Client: The target is a glutathione S-transferase from fabids.

Target sequence: MAKNDVKLLGAWPSTFVLRVRIALNVKSVEYEFLQETMEPKSELLLKSNPVHKKIPVLLHNDKPISESLIIVEYIDEAWASGPSILPSGPYERAVARFWAAYIDEKWFPAMKGIAAALVLLEDAFQKISKGKSFFGGDHIGYLDVALGGE

Starting binder: SNGMTVKEQRQYMLDNIPKVKTKKDYLKLYRQMERLYKQLDKKGDFANQARVIALADMLHENAGIDTGEFYQ

Predicted structure:
Amino acid sequence: MAKNDVKLLGAWPSTFVLRVRIALNVKSVEYEFLQETMEPKSELLLKSNPVHKKIPVLLHNDKPISESLIIVEYIDEAWASGPSILPSGPYERAVARFWAAYIDEKWFPAMKGIAAALVLLEDAFQKISKGKSFFGGDHIGYLDVALGGE
Amino acid sequence: SNGMTVKEQRQYMLDNIPKVKTKKDYLKLYRQMERLYKQLDKKGDFANQARVIALADMLHENAGIDTGEFYQ
Repeated sequence: MAKNDVKLLGAWPSTFVLRVRIALNVKSVEYEFLQETMEPKSELLLKSNPVHKKIPVLLHNDKPISESLIIVEYIDEAWASGPSILPSGPYERAVARFWAAYIDEKWFPAMKGIAAALVLLEDAFQKISKGKSFFGGDHIGYLDVALGGE
Repeated sequence: SNGMTVKEQRQYMLDNIPKVKTKKDYLKLYRQMERLYKQLDKKGDFANQARVIALADMLHENAGIDTGEFYQ
């Protein structure tokens, strides 16, 4: 195929859309970003993903692909010459897919509250540490130990 | 932006989320977040884009907006 027409139906405040943007950027793929709204949903979105009517949707040569992780795998396969996103072996691919499913089913619902807390903790850390590397200043303190393993 | 760093802009947004009471307040802050997100996109700064998305999630939660039926 001499041309790749790539459009991404999305909205900027979605981590699922960001997954797709990162994958396209890893592969150095040029694309048009088509901003969608919750209301009204565009005719193009309803046509492209009639089952769930959700974003992201990748339109590759006008063929729609839905579901952010499915889109990432599609990008990895369709632009195989770029840096690999998934591992090559069937076992390693299965393990990667297992953890991706775990993230969507278990991690993201829990982390949505944790992401907000991390923004607030970054704010609190700056105020408590006064710009130093640790909550207790120059030395590891109780809060640094509680956050350890990062 | 007015000479503010990305971190200072994120802090301003964080401080202003609890002050959002009307649809007009929501739209003003949402557009500021969107502008920062687009600047970060041009730079390929995905880590800060994710942080701005977290702020948008907090804004939506504060406004009682459920986005779960829209994203996958």

Consultant: The structures and effects I describe come from a predictive model, and real binding may differ.

Client: What does R10->L/D25->Q do to the binder? R10 forms a salt bridge with target E122, while D25 has no steady contact.

Consultant: The prediction is essentially unchanged, so the parent sequence stays. Neither new residue holds onto the target, which suggests the salt bridge is dispensable.

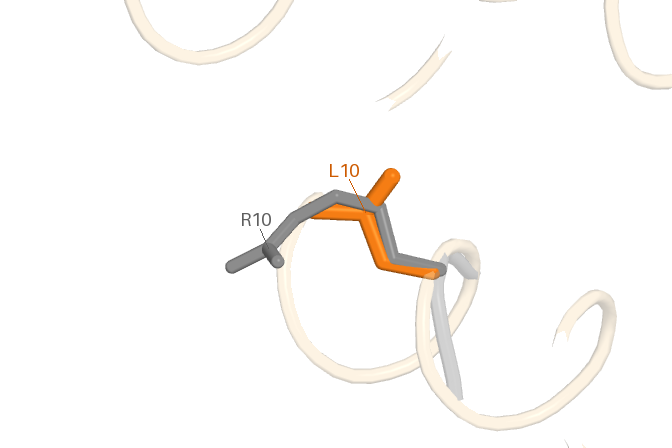
R10->L with no target residue nearby; close-ups show old side chains in gray, new ones in orange and target residues in blue. In every panel, a dashed line is a polar contact in that particular model; only those that persist from model to model count as bonds in the text.

Client: And A50->G/D57->Q? Both sit in helix 3, grazing target L18 and P13 respectively.

Consultant: The predicted effect is neutral. Both contacts stay faint, with Q57 also brushing target T15, so there is probably little to gain or lose.

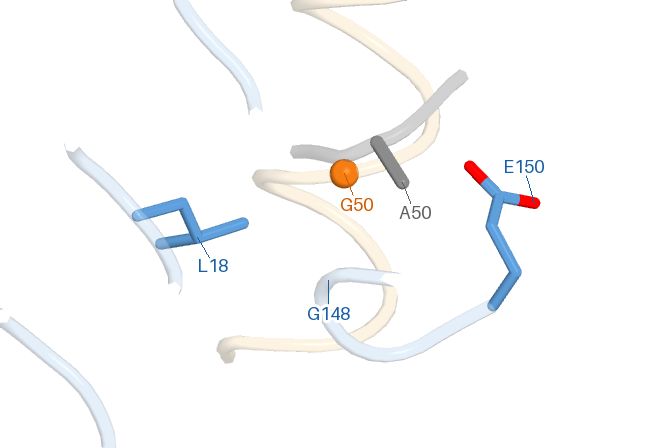
A50->G beside target L18, G148 and E150.

Client: What about R10->K/Q72->T? R10 pairs with target E122. Terminal Q72 hydrogen-bonds to target N49 and E67, rests against K54, and makes backbone bonds to I55 and S68.

Consultant: Predicted affinity holds level. The salt bridge and the bond to target N49 go, but T72 keeps the rest. That remaining network may be what matters.

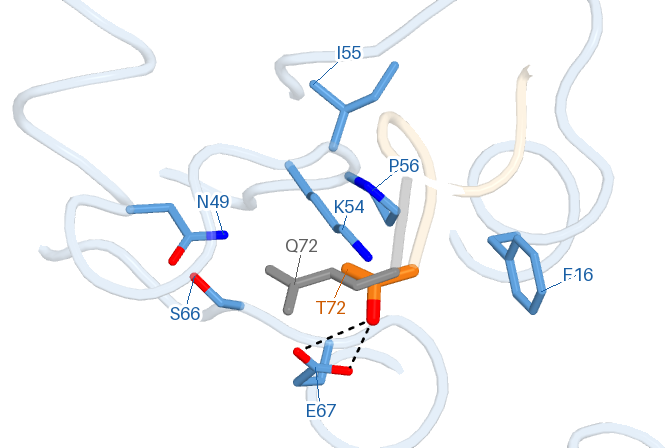
Q72->T among target residues including N49, K54, I55 and E67.

Client: R10->A/L14->M alters helix 1 at that same salt bridge and at L14, which lies against target V119 and D123.

Consultant: The modelled interface is about as good as before. Both positions lose contact, and binder Y37 drops its hydrogen bond to target R21. Helix 1 appears to contribute little here.

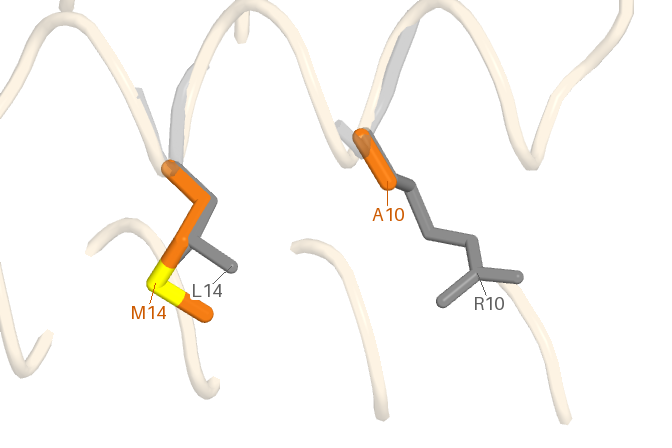
R10->A/L14->M, with no target residue close enough to draw.

Client: How about Y37->V/A50->S? Y37, in helix 2, touches target W12 and bonds to R21; A50 skims target L18.

Consultant: It ties with the parent sequence in the prediction. V37 still meets target W12, and S50 remains peripheral. The tyrosine's hydrogen bond seems optional.

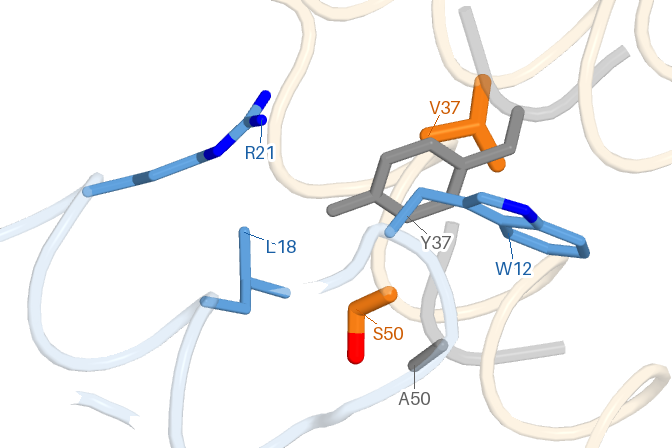
Y37->V/A50->S with target W12, L18 and R21.

Client: And Y30->A/Y71->V? Y30 bonds to target W12 and covers W12 and P13. Y71, in the tail, nestles against target P13, S14, F16 and I55.

Consultant: Predicted affinity falls sharply, and the model cannot place the binder reliably. Removing two rings from around the same target loop plausibly costs too much support, though their shares cannot be separated.

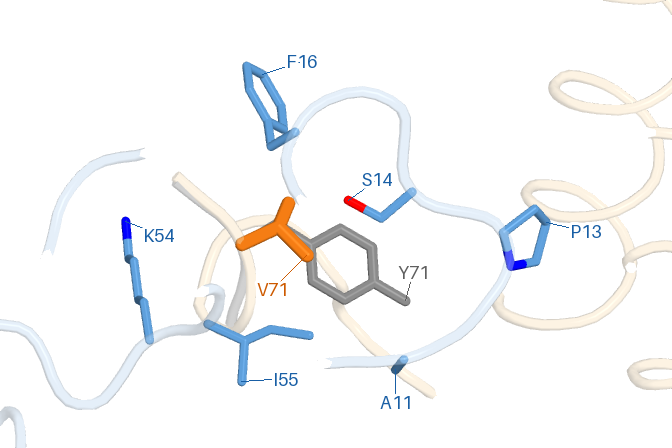
Y71->V near target P13, S14, F16 and I55.

Client: What happens with L14->F/Q49->M? L14 contacts target V119 and D123, and Q49 leans on target L18.

Consultant: This mutant comes out ahead in the prediction and becomes the parent sequence. F14 has no lasting contact, and M49 only brushes target L18 and R21. Methionine may suit a leucine neighbor better than a polar amide does, but the contacts don't explain the gain.

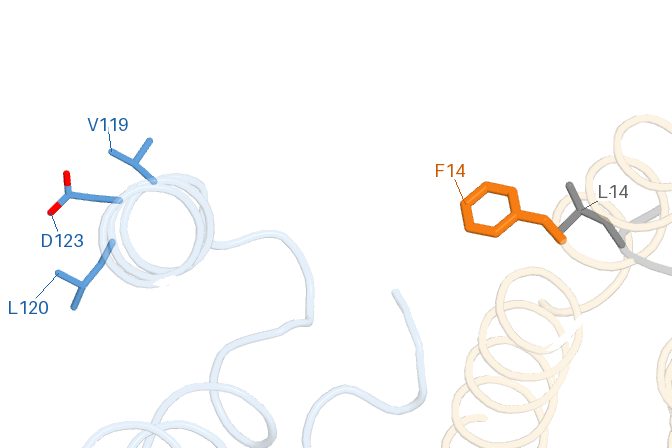
L14->F beside target V119, L120 and D123.

Client: Then M33->I/D66->L? M33 rests on target W12, and D66 is just within reach of target M38.

Consultant: The modelled interface deteriorates. Both new residues keep those contacts, but binder V52 loses target W12. Branched isoleucine might disturb the fit around that ring, or leucine might be left exposed.

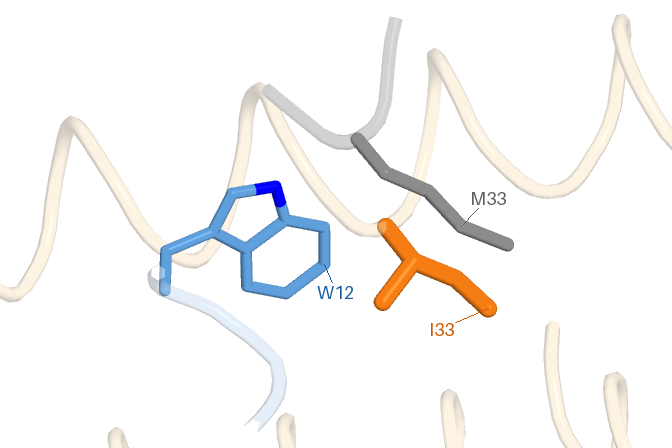
M33->I against target W12.

Client: What of A50->N/T67->E? In this parent sequence A50 touches target E150, and T67 lies on target M38.

Consultant: The pair is computed to be unfavorable. N50 gains hydrogen bonds to target T15 and the L147 backbone, yet binder E67 hardly reaches target M38, and binder I65 loses it. Extra hydrogen bonds may not repay loosened nonpolar packing.

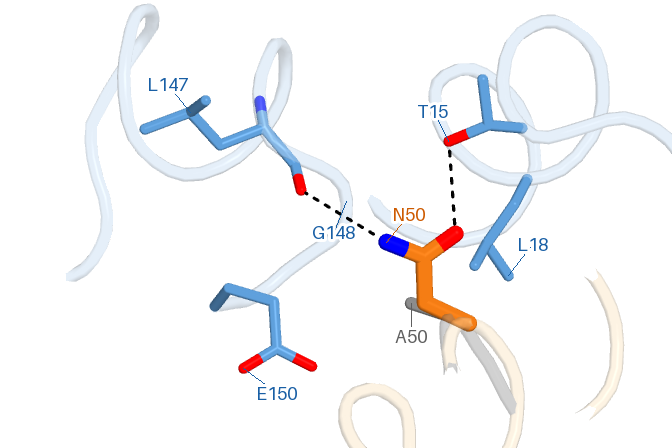
A50->N among target T15, L18, L147, G148 and E150.

Client: And Y37->Q/G68->Y? Y37 engages target W12 and R21, while G68's backbone bonds to target K54.

Consultant: The predicted effect is negative. Q37 keeps only target W12, Y68 loses the backbone bond, and binder I65 leaves target M38. Since valine at 37 gives up the R21 bond harmlessly, I suspect glutamine's polarity or the bulk at 68.

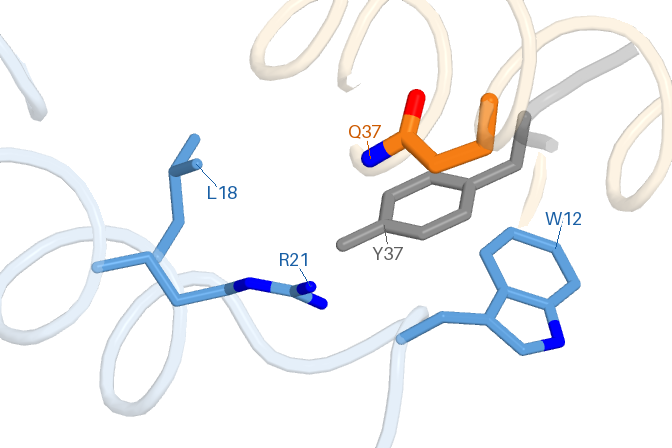
Y37->Q with target W12, L18 and R21.

Client: How does H60->F/G68->S fare? H60 sits on target P13, and G68 makes that backbone bond to target K54.

Consultant: Predicted affinity rises, and both swaps enter the parent sequence. Both contacts survive, and binder M49 settles onto target L18. Phenylalanine may give the proline a better nonpolar face, while serine seems small enough to preserve the tail's path.

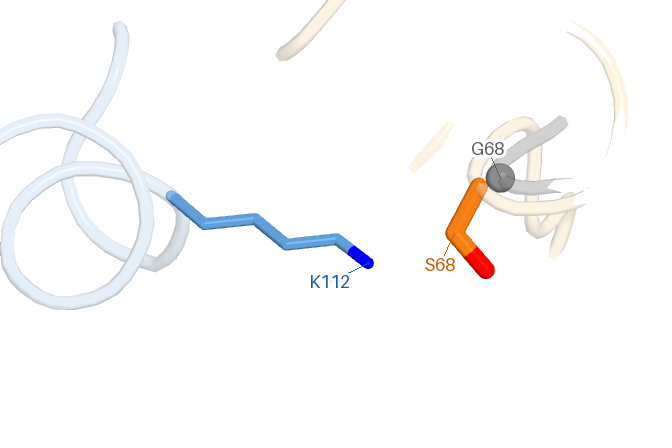
G68->S near target K112.

Client: What about Y37->L/Y71->N? Y37 contacts target W12 and R21; Y71 spans target P13, S14, F16 and I55.

Consultant: The modelled interface improves, so this is the new parent sequence. The binder shifts: L37 covers target W12 and P13, and N71 hydrogen-bonds to target S14 while touching F16. Binder Y30 and M33 leave target W12, binder K38 arrives there, and binder E34 bonds to target Q35. The two smaller side chains may together allow a better seating.

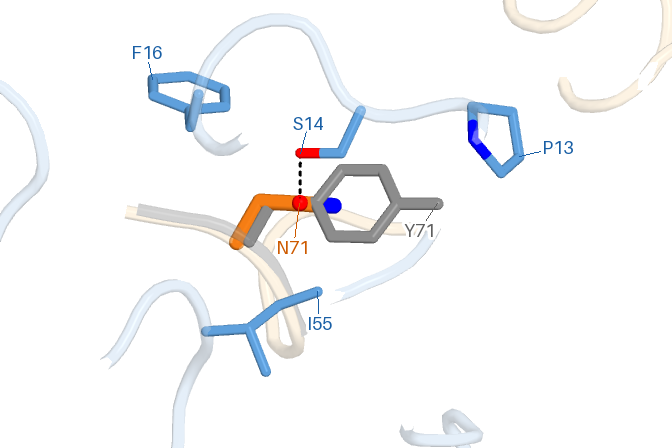
Y71->N with target P13, S14, F16 and I55.

Client: And L37->I/A50->L? L37 lies across target W12 and P13, and A50 grazes target L18.

Consultant: It comes out far behind in the prediction. L50 presses on target L18, I37 loses P13, and the binder slides back to its earlier contacts around W12. Position 50 tolerates glycine and serine but fares poorly in the asparagine and leucine mutants, hinting at limited room. Isoleucine's shape could also contribute.

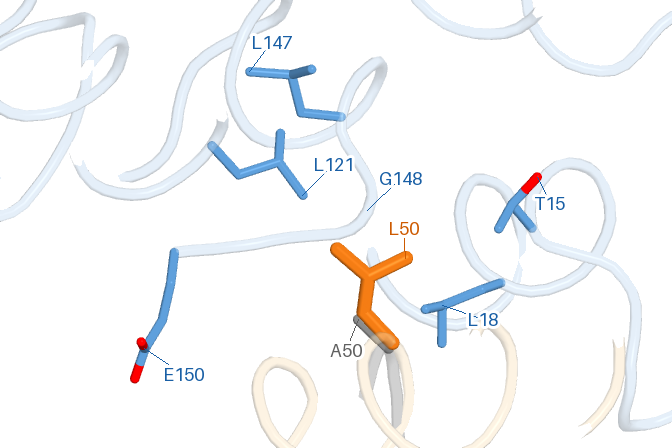
A50->L among target residues including T15, L18 and L147.

Client: What does F46->V/F60->I do? F46 meets target I22 and N25, and F60 meets target P13.

Consultant: The predicted effect is strongly negative, with no dependable bound arrangement. These rings probably brace opposite ends of helix 3, and shorter, branched side chains may fail to reach.

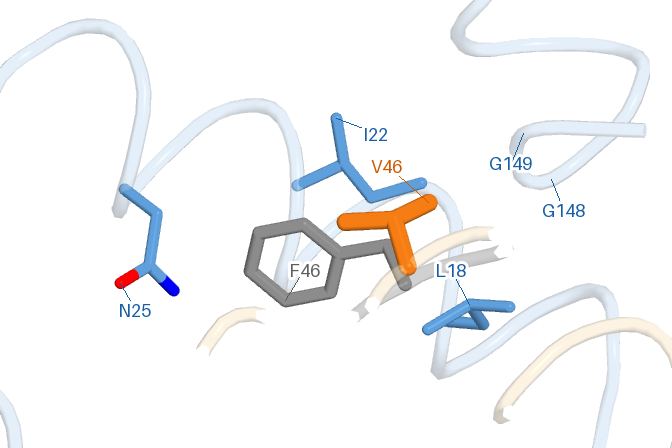
F46->V near target L18, I22 and N25.

Client: How about L37->I/S68->W? L37 covers target W12 and P13, and binder S68 bonds through its backbone to target K54.

Consultant: Predicted affinity drops steeply, and the binder's placement becomes uncertain. Both swaps are suspects: isoleucine at 37 and a large ring at 68 each appear in another unfavorable mutant.

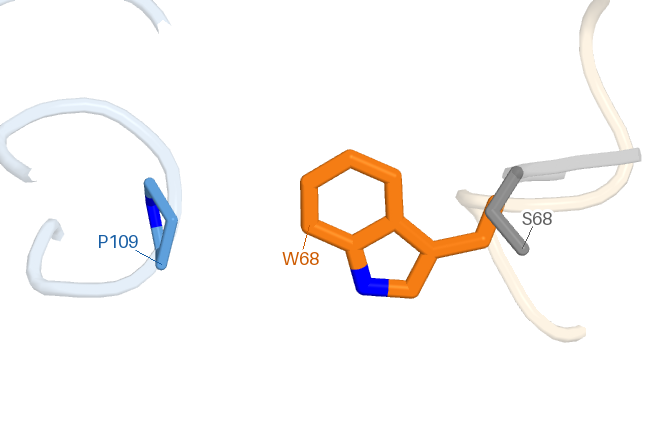
S68->W near target P109.

Client: And E34->V/I65->S? E34 touches target W12 and bonds to Q35; I65 rests on target M38.

Consultant: The modelled interface deteriorates badly. V34 keeps target W12 but cannot make the hydrogen bond, and S65 lets go of M38. Losing a polar anchor and a hydrophobic one together is the likely cause.

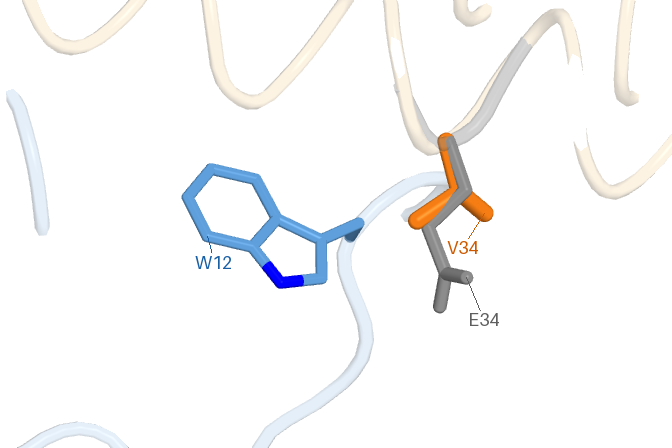
E34->V against target W12.

Client: What of Y30->I/Q72->K? Y30 now lies on target P13, and Q72 has its network with target N49, K54, I55, E67 and S68.

Consultant: This comes out behind in the prediction. I30 retains target P13, and K72 gains a salt bridge to target E67 but loses N49, K54 and one backbone bond to S68. Binder E34 also releases target Q35. Threonine at 72 manages without the N49 bond, so the other losses, or the missing ring at 30, seem likelier causes.

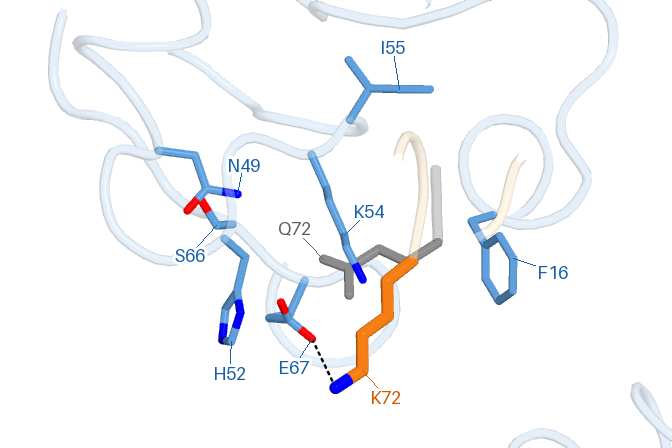
Q72->K among target residues including N49, K54, I55 and E67.

Client: And Y30->K/A47->P? Y30 contacts target P13, while A47 has no steady target partner.

Consultant: That is computed to be very unfavorable. Neither new residue engages the target, and the binder's E34 and I65 lose target Q35 and M38. Lysine probably replaces the ring poorly, and proline may distort helix 3.

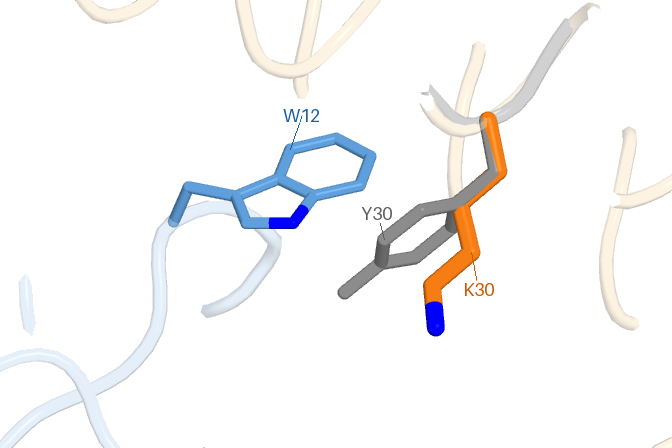
Y30->K near target W12.

Client: What about L37->Q/E69->N? L37 sits on target W12 and P13, and E69's backbone bonds to target K41.

Consultant: Predicted affinity falls a long way. N69 keeps its backbone bond, but Q37 loses target P13 and the earlier contacts around W12 return. Leucine may be what holds the newer seating, although removing a negative charge near target lysines could also hurt.

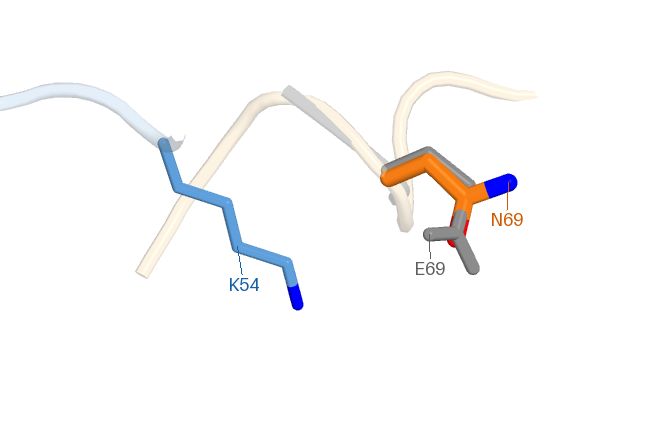
E69->N near target K54.

Client: Which design is best overall?

Consultant: The one carrying L14->F/Y37->L/Q49->M/H60->F/G68->S/Y71->N. It comes out far ahead of the start in the prediction, with a confidently modelled interface.

Its sequence: SNGMTVKEQRQYMFDNIPKVKTKKDYLKLYRQMERLLKQLDKKGDFANMARVIALADMLFENAGIDTSEFNQ

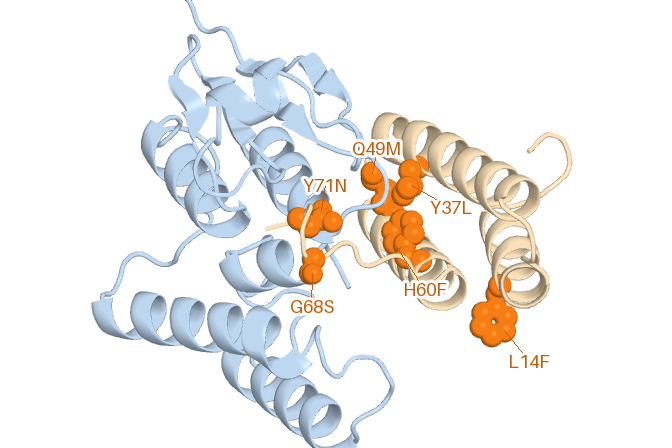
The final complex, with the target pale blue, the binder pale orange and changed side chains as orange spheres.

Client: So what does this target want from a binder?

Consultant: The predictions favor nonpolar cover for target W12 and P13, from binder Y30, L37 and F60, with binder E34 bonding to target Q35 and binder D41 pairing with target R21. Along helix 3, they favor F46 against target I22 and N25, M49 and I53 against target L18, and a small residue at 50.

In the tail, they favor hydrophobic I65 and F70 on target M38, a small residue at 68, and N71 bonding to target S14. Binder positions 70 and 72 make backbone bonds to target I55, with glutamine or threonine tolerated at 72. Helix 1 seems to matter little for contact.

Mutants fare worse in the predictions when they remove the rings at binder positions 30, 46 and 60, enlarge 50, put a large ring at 68, place glutamine or isoleucine at 37, or give up packing on target M38. Because the swaps come in pairs, each of these preferences remains an inference.